Our target is 6-carboxy-5,6,7,8-tetrahydropterin synthase, a bacterial enzyme of queuosine biosynthesis. The site is a largely helical surface, bordered by loops, that mixes polar and charged side chains with hydrophobic ones.

Here is the target: MPKWIVSKSIEIDASHIVEGYNGPCARLHGHRWRIEASIIVEKLNEIGIGIDFSEIKQKLENLNLDHQHLNDIISPATAESLAKYIFDTLKQQGLNVLKVTVWETPNNKIEYSDD

And here is the starting binder, a nanobody of 126 residues: QVQLQESGGGLVQAGGSLRLSCAASGNVRSIIVNGWYRQAPGKERELVASIVNNGGGDYADSVKGRFTISRDNAKNTVYLQMNSLKPEDTAVYYCAALVFDLGAPPSDRGNGYDYWGQGTQVTVSS

This is the structural model for those sequences.
């Protein structure tokens, strides 16, 4: 069964504290996160588009994560929780989410998927 | 655990308005998405609108521009303002809540929400 995977990312600036961690992450600090949703599309519309990149962008932005303290939104406020939070929310909103990818820094990422 | 109670349903003439309320109690801080669903007789339950705990609303195409979802955090209540109602909006309306649970599998536990209200009937007469 052919499929397309359409991915879109945004960057957000958000702070967090990882409670119970033994080290600097136990203190308030911030990152410029990159968050990406990868969506499975099995059918194209009349002009050959599966899902518009702008639709994925809008749904990510509607989470209102930019300029936030993540501990107010999720607990625990880890990259793993953030990835699952985005995944669960987008899937509930009707997207066929393959995975969510969260870069805490340019070199460190977490991927969350249910398969 | 979360308990949800809908109110505000009833009979209304086409073109009219209703406001549904969904009051949440219990572990309300765990809620990450609230949603409104509806089900007409003989039809599948369909998403009407949803709202993210720290974000905005999202709407089904059939209600976009006519319905508005909002949240009052002080009252732990989610509202669905329904304007320009049509007979095809007639259904039982259910509120729902998805909670964040790091150890739980995502949304394939039934219909994608953890907790549901009992429903409130909305009837739009022509």
């Amino acid at each position: 069964m052919p499929k397309w995977i359409v991915s879109k990312s945004i960057e957000i600036d958000a702070s967090h504290i990882v409670e119970g961690y033994n080290g600097p992450c136990a203190r308030l600090h911030g990152h410029r996160w990159r968050i990406e949703a990868s969506i499975i599309v099995e059918k194209l519309n009349e002009i050959g588009i599966g899902i518009d990149f702008s639709e994925i962008k809008q749904k990510l932005e509607n989470l209102n994560l930019d300029h936030q303290h993540l501990n107010d939104i999720i607990s625990p406020a880890t990259a793993e929780s953030l990835a699952k939070y985005i995944f669960d929310t987008l899937k509930q909103q009707g997207l066929n989410v393959l995975k969510v990818t969260v870069w805490e820094t340019p070199n460190n990422k977490i991927e969350y998927s249910d398969d | 655990q979360v308990q949800l109670q809908e109110s505000g349903g009833g009979l209304v003439q086409a073109g009219g308005s209703l406001r549904l309320s969904c009051a949440a109690s219990g572990n309300v801080r765990s809620i990450i998405v609230n949603g409104w669903y509806r089900q007409a007789p003989g039809k599948e339950r369909e998403l009407v609108a949803s709202i993210v705990n720290n974000g905005g609303g999202d709407y089904a195409d059939s209600v976009k521009g006519r319905f508005t979802i909002s949240r009052d955090n002080a009252k732990n209540t989610v509202y669905l303002q329904m304007n320009s109602l049509k007979p095809e909006d007639t259904a039982v309306y259910y509120c729902a809540a998805l909670v964040f649970d790091l150890g739980a599998p995502p949304s394939d536990r039934g219909n994608g929400y953890d907790y549901w209200g009992q429903g409130t009937q909305v009837t739009v007469s022509s």

Numbering runs sequentially along each chain, with no antibody scheme. Every structure and outcome here is a computed prediction, and nothing has been measured in an assay.

At the outset, the nanobody's CDR2 lies along target residues K59 to N64, while CDR1 and CDR3 meet the helix carrying Y85 and Q92. Each round changes the best design so far, which we call the parent. Substitutions always belong to the binder.

## Round 1

We begin with N54→D in CDR2, which is predicted to be severely deleterious. The parent's asparagine hydrogen-bonds with target N64, including its backbone, and rests against I73. With aspartate, no reliable complex emerges. The shapes are nearly identical, so the likely trouble is trading a hydrogen-bond donor for a negative charge. The parent stays.

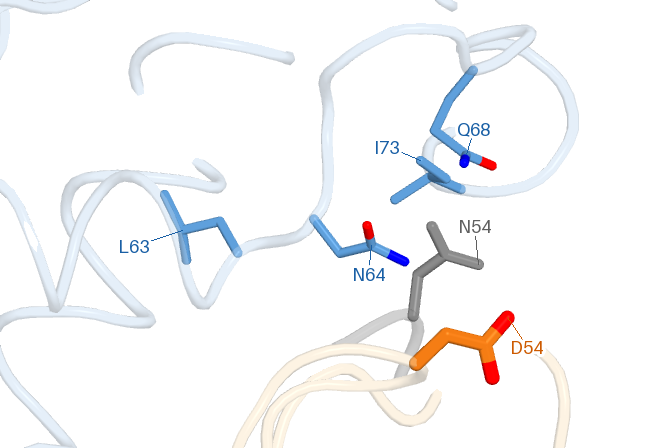
N54→D near target L63, N64 and I73, with the old side chain gray, the new one orange and target residues blue. Throughout, dashed lines are the polar contacts of just the one model drawn; the text counts only contacts that most of the models share.

## Round 2

With G57→S/L98→G/Y113→F, predicted binding is reduced, and we keep the parent. In CDR2, S57 gains a backbone hydrogen bond to target N62. In CDR3, however, glycine gives up leucine's packing against target D88 and Q92, and phenylalanine lacks the hydroxyl that bonded to Q92. Hydrogen bonds from binder N53 and G56 also go. The losses plausibly outweigh the gain, though we cannot apportion blame.

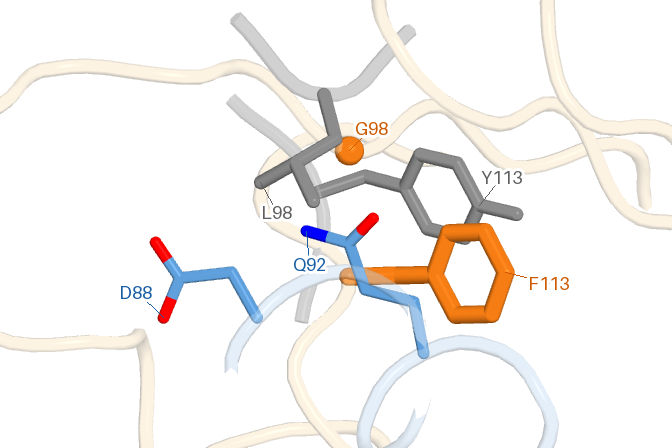
L98→G and Y113→F beside target D88 and Q92.

## Round 3

S50→H/F100→M/Y113→T is predicted to be highly damaging and is dropped. In the parent, S50 only grazes target Q93, F100 lies against S81, K84 and Y85, and Y113 holds Q92. The variant has no dependable binding mode. Removing both CDR3 rings may cost too much packing, but the histidine could contribute too.

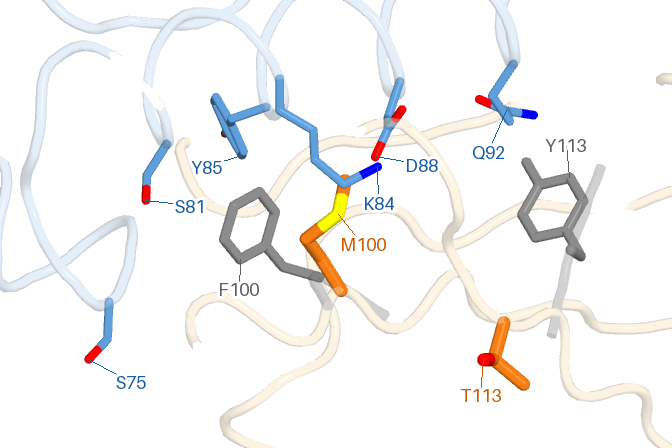
F100→M and Y113→T overlaid on the parent's pose, near target S81, K84, Y85 and Q92.

## Round 4

P105→L, in CDR3, is predicted to be neutral. Proline only brushes target K84, and leucine finds no lasting partner, so a greasier side chain seems to have nothing to work with here. We stay with proline.

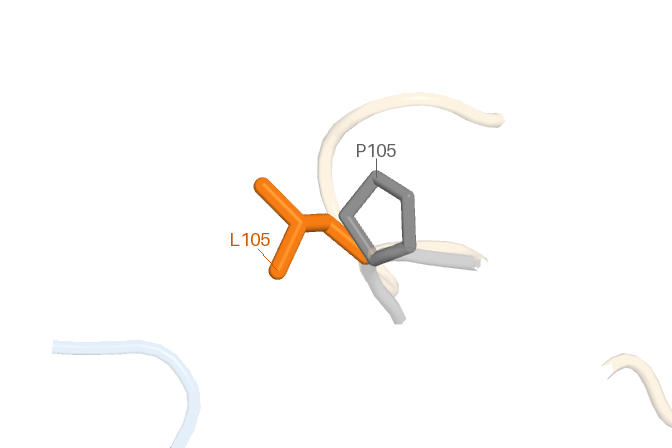
P105→L, with no target residue near enough to be drawn.

## Round 5

For S50→I/N53→S/P105→S, predicted binding is essentially unchanged. I50 now leans on target Q93, and binder N54 adds a hydrogen bond to the L63 backbone. Against that, the shorter S53 loses the bond to target Y85, S105 makes no stable contact, and binder P106 leaves F87 and Y112. Gains and losses may simply cancel, and the parent stands.

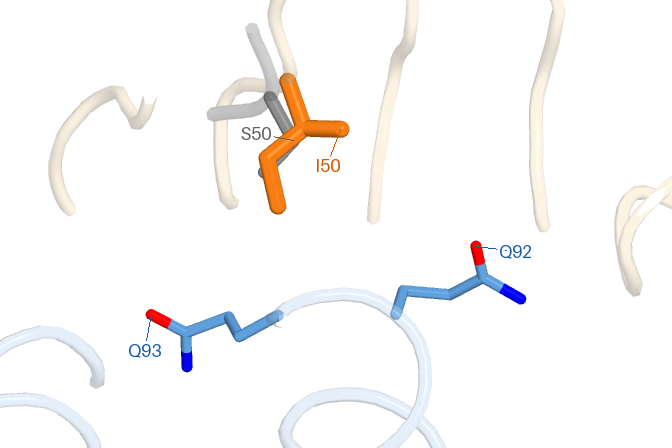
S50→I next to target Q92 and Q93.

## Round 6

N54→Y is predicted to be tolerated, with no clear gain. Tyrosine preserves the backbone hydrogen bond to target N64 and the contact with I73. It gives up the bond to the N64 backbone but reaches that of D72, packing there too. Elsewhere, binder N53 releases Y85 and L102 leaves S81. Apparently a large, uncharged polar residue can fit here. Asparagine remains.

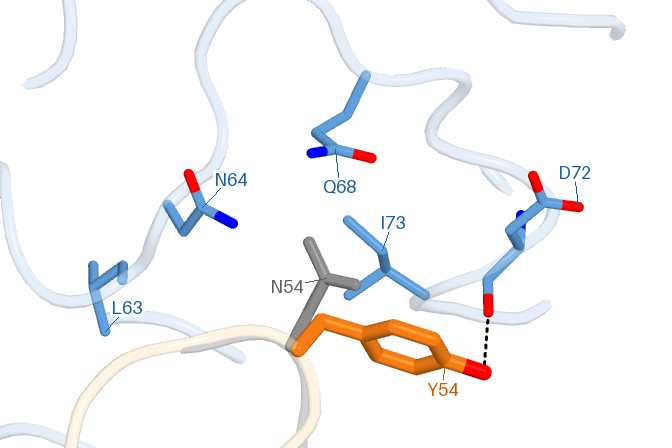
N54→Y among target N64, D72 and I73.

## Round 7

Predicted binding is sharply reduced by V52→E/N54→G/F100→R, so the parent is kept. The model cannot place this variant with confidence. V52 sat against target L63 and T89, N54 bonded with N64, and F100 lay on Y85. Charges at two hydrophobic contacts could explain this, as could the missing amide.

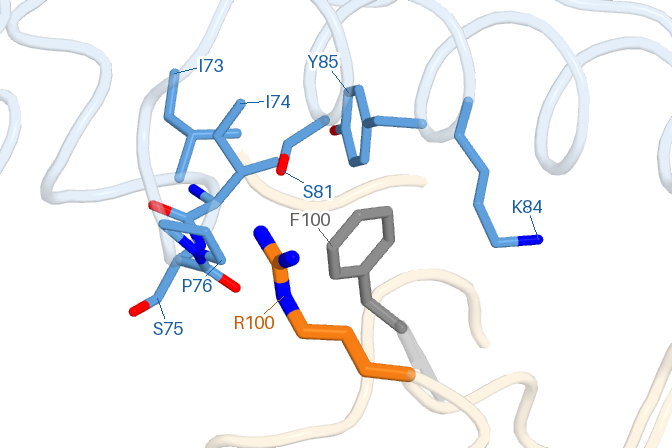
F100→R superimposed on the parent's pose, near target S81, K84 and Y85.

## Round 8

F100→Y/D101→Y/S107→A, all in CDR3, is predicted to be strongly deleterious and is set aside. In the parent, D101 and S107 make only glancing contact with target K84 and K91, respectively, while F100 is well seated. The variant's placement is uncertain. Added bulk or lost negative charge near K84 might matter, but we cannot tell which.

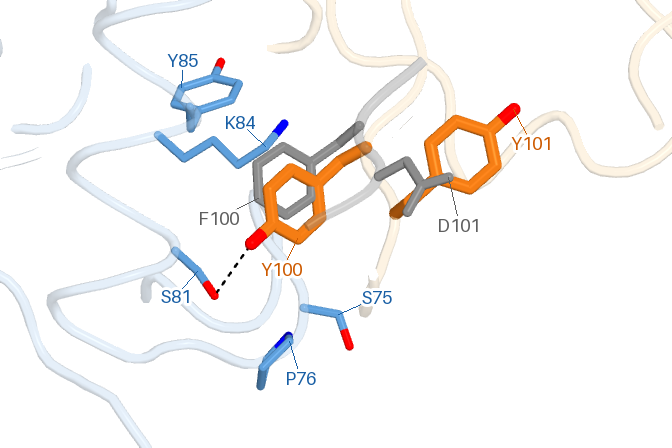
F100→Y and D101→Y near target S81, K84 and Y85.

## Round 9

D58→Y, in CDR2, is predicted to be beneficial and gives us a new parent. Aspartate formed a salt bridge with target K59, which tyrosine scarcely reaches, while binder I32 gains packing on T89. These contacts do not fully explain the result. A surface salt bridge may be worth little, since both charges are already well served by water.

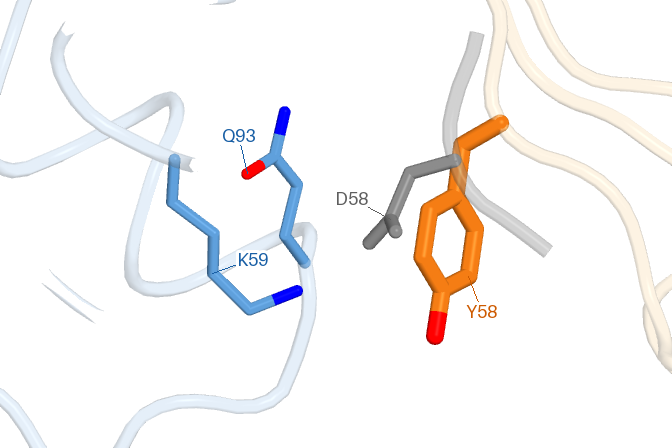
D58→Y with target K59 and Q93.

## Round 10

G112→V, in CDR3, is predicted to be damaging, so glycine stays. Either residue only skims target Q92, and the changes appear elsewhere. Binder Y58 gains contacts with N62 and Q93, but I32 and V33 leave T89, and N53 loses a hydrogen bond to the I73 backbone. A branched side chain may reshape the loop and shift the whole binder.

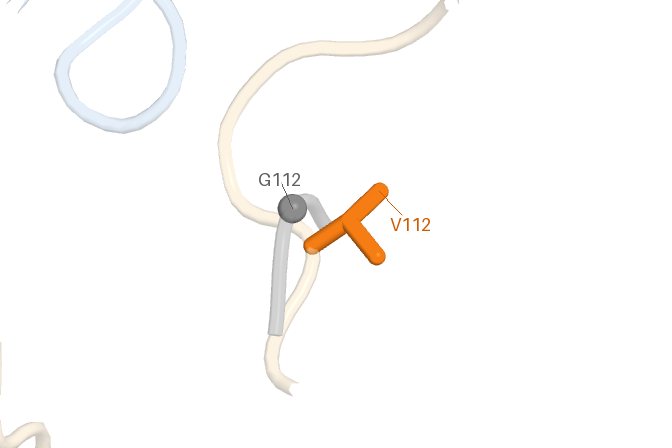
G112→V, with no target residue within drawing distance.

## Round 11

With G56→S in CDR2, predicted binding is reduced. Serine turns a faint contact with target N62 into a hydrogen bond between backbones, yet binder V33 comes away from T89. Perhaps this turn needs glycine's flexibility, and the new bond does not repay its loss. We retain G56.

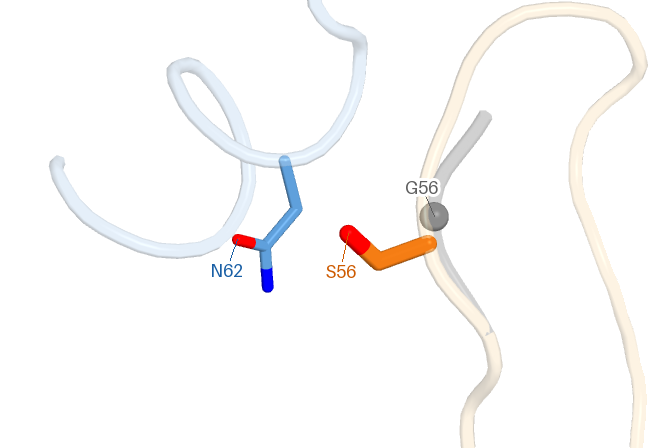
G56→S beside target N62.

## Round 12

L98→F is predicted to be deleterious, and leucine is kept. The ring meets the same target residues, D88 and Q92, and binder Y58 picks up N62 and Q93. But V33 loses T89, and N53 loses its hydrogen bonds to I73 and Y85. The larger side chain probably nudges the neighboring loops out of position.

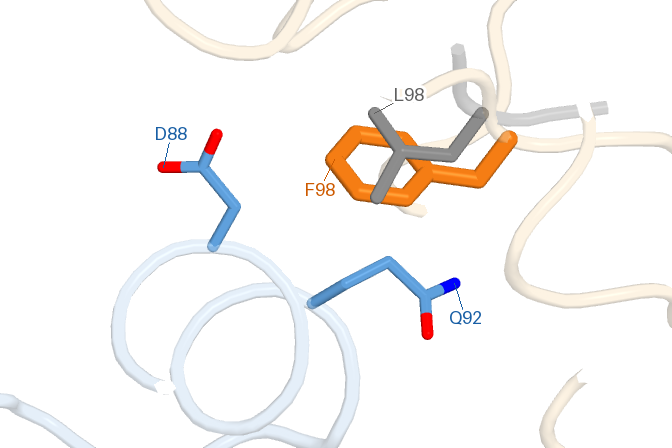
L98→F against target D88 and Q92.

## Round 13

For G112→W, predicted binding is greatly reduced, and the parent continues. Glycine sat just within reach of target Q92, whereas tryptophan yields no trustworthy complex. Taken with valine, this suggests that the penalty here grows with side-chain size.

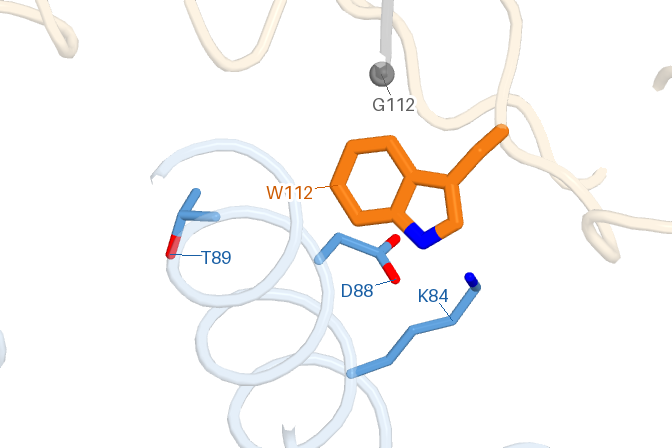
G112→W laid over the parent's pose, with target K84, D88 and T89.

## Round 14

N34→I/G57→Y/P106→L is predicted to be advantageous and becomes the parent. Position 34, in CDR1, has no persistent target contact before or after. Where glycine hardly met target N62, Y57 packs against it and pairs with its backbone. L106 keeps proline's packing on D88 and K91, leaves F87, and hydrogen-bonds to D114 through its backbone, which proline, lacking an amide hydrogen, cannot do as a donor.

Further off, framework L47 meets target Q93, and binder N54 adds bonds to L63 and Y85. The I32 contact with T89, the V52 contact with L63 and the Y113 hydrogen bond to Q92 are lost. Firmer attachment at both ends of the site may explain the gain, but no substitution earns sole credit.

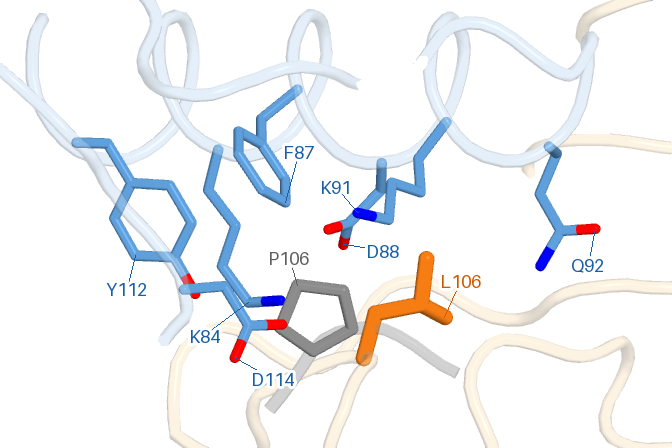
P106→L among target F87, D88, K91 and D114.

## Round 15

N54→H/G55→K/Y113→Q is predicted to be very damaging and is not carried forward. The parent's N54 bonds with target L63, N64 and Y85, G55 lightly touches N64, and Y113 rests on Q92. No convincing arrangement is found for the variant. Disturbing that CDR2 network is one plausible cause, and losing the ring at 113 is another.

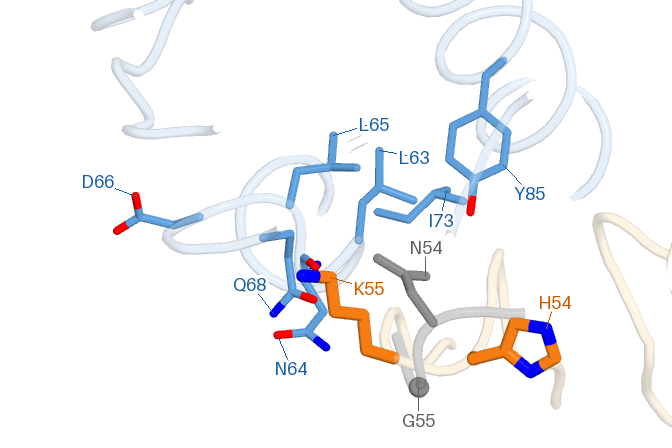
N54→H and G55→K placed on the parent's pose, near target L63, N64, I73 and Y85.

## Round 16

Predicted binding is much reduced with I32→P/L106→V/S107→H, so we hold on to the parent. There, I32 packs against target Y85, L106 covers D88 and K91, and both L106 and S107 hydrogen-bond to D114. The variant's position cannot be resolved. Proline may distort CDR1, or the other changes may loosen the hold on D114.

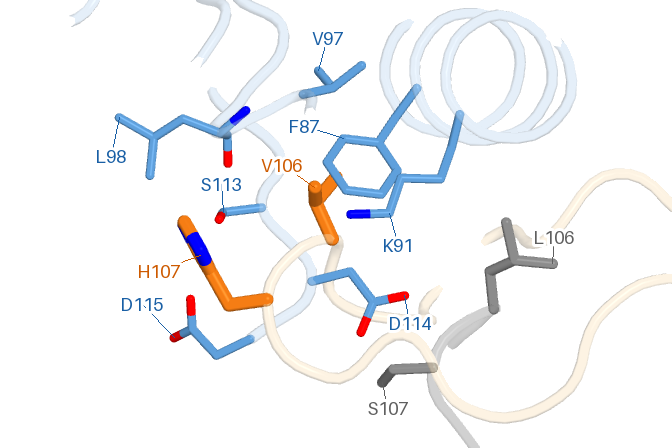
L106→V and S107→H overlaid on the parent's pose, near target F87, K91 and D114.

## Round 17

V52→T, in CDR2, is predicted to be beneficial, and we adopt it. Valine packed on target T89, while threonine lies only loosely against L63, Y85 and T89. Meanwhile, binder Y57 gains another hydrogen bond to N62. Swapping a methyl for a hydroxyl preserves the shape and may let CDR2 settle better, though the effect looks indirect.

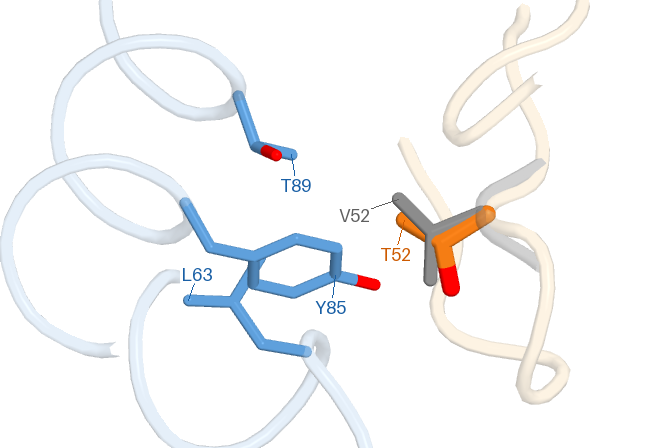
V52→T between target L63, Y85 and T89.

## Round 18

T52→L/N54→R/L106→R is predicted to be severely deleterious, and the parent stands. Compact T52 sat lightly by target L63, Y85 and T89, N54 made its hydrogen-bond network, and L106 lay across D88, K91 and Q92. The variant gives no credible complex. Crowding in CDR2 is possible, as is repulsion between R106 and target K91.

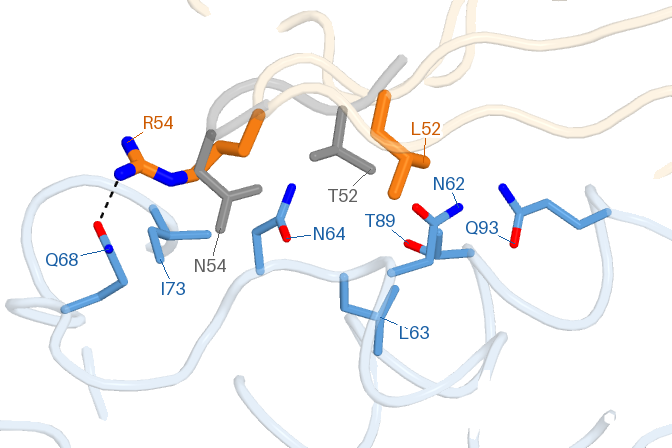
N54→R and T52→L near target L63, N64, I73 and T89.

## What this target wants

The best design overall comes from round 17 and carries N34→I/V52→T/G57→Y/D58→Y/P106→L. Its predicted binding is greatly improved over the start, and its interface is modelled with confidence.

Here is its sequence: QVQLQESGGGLVQAGGSLRLSCAASGNVRSIIVIGWYRQAPGKERELVASITNNGGYYYADSVKGRFTISRDNAKNTVYLQMNSLKPEDTAVYYCAALVFDLGAPLSDRGNGYDYWGQGTQVTVSS

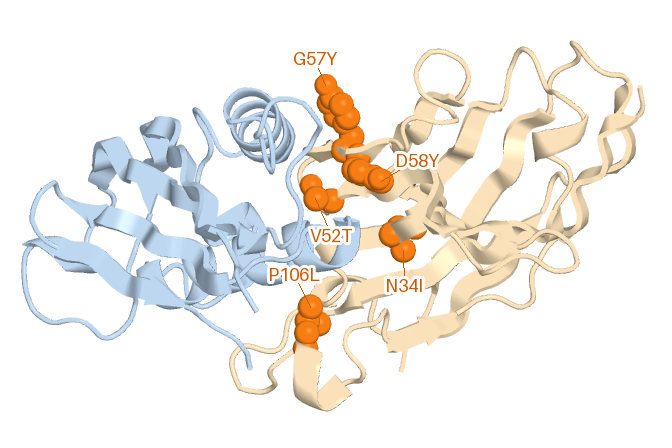
The final complex, with the target pale blue, the binder pale orange and side chains that differ from the start as orange spheres.

Along the central helix, the predictions favor well-fitted hydrophobic side chains. Binder I32 and F100 meet target Y85, V33 meets T89, and L98, L106 and Y113 gather around D88 and Q92. Even charged target residues offer carbon surfaces to pack against. F100 was only replaced alongside other substitutions, so its importance is inferred.

In CDR2, they favor uncharged residues that can hydrogen-bond: compact threonine at 52, asparagines at 53 and 54 facing target L63, N64, I73 and Y85, and tyrosines at 57 and 58 against N62 and Q93. In CDR3, the modelled anchors include the A104 backbone at target K84, and L106 and S107 at D114. Position 105 seems permissive.

The predictions argue against aspartate at 54, phenylalanine at 98, and the side chains tried in place of glycine at 56 and 112. The salt bridge to target K59 appears dispensable. Above all, they favor substitutions that keep the rest of the interface seated, because a new contact in one loop can cost more in another.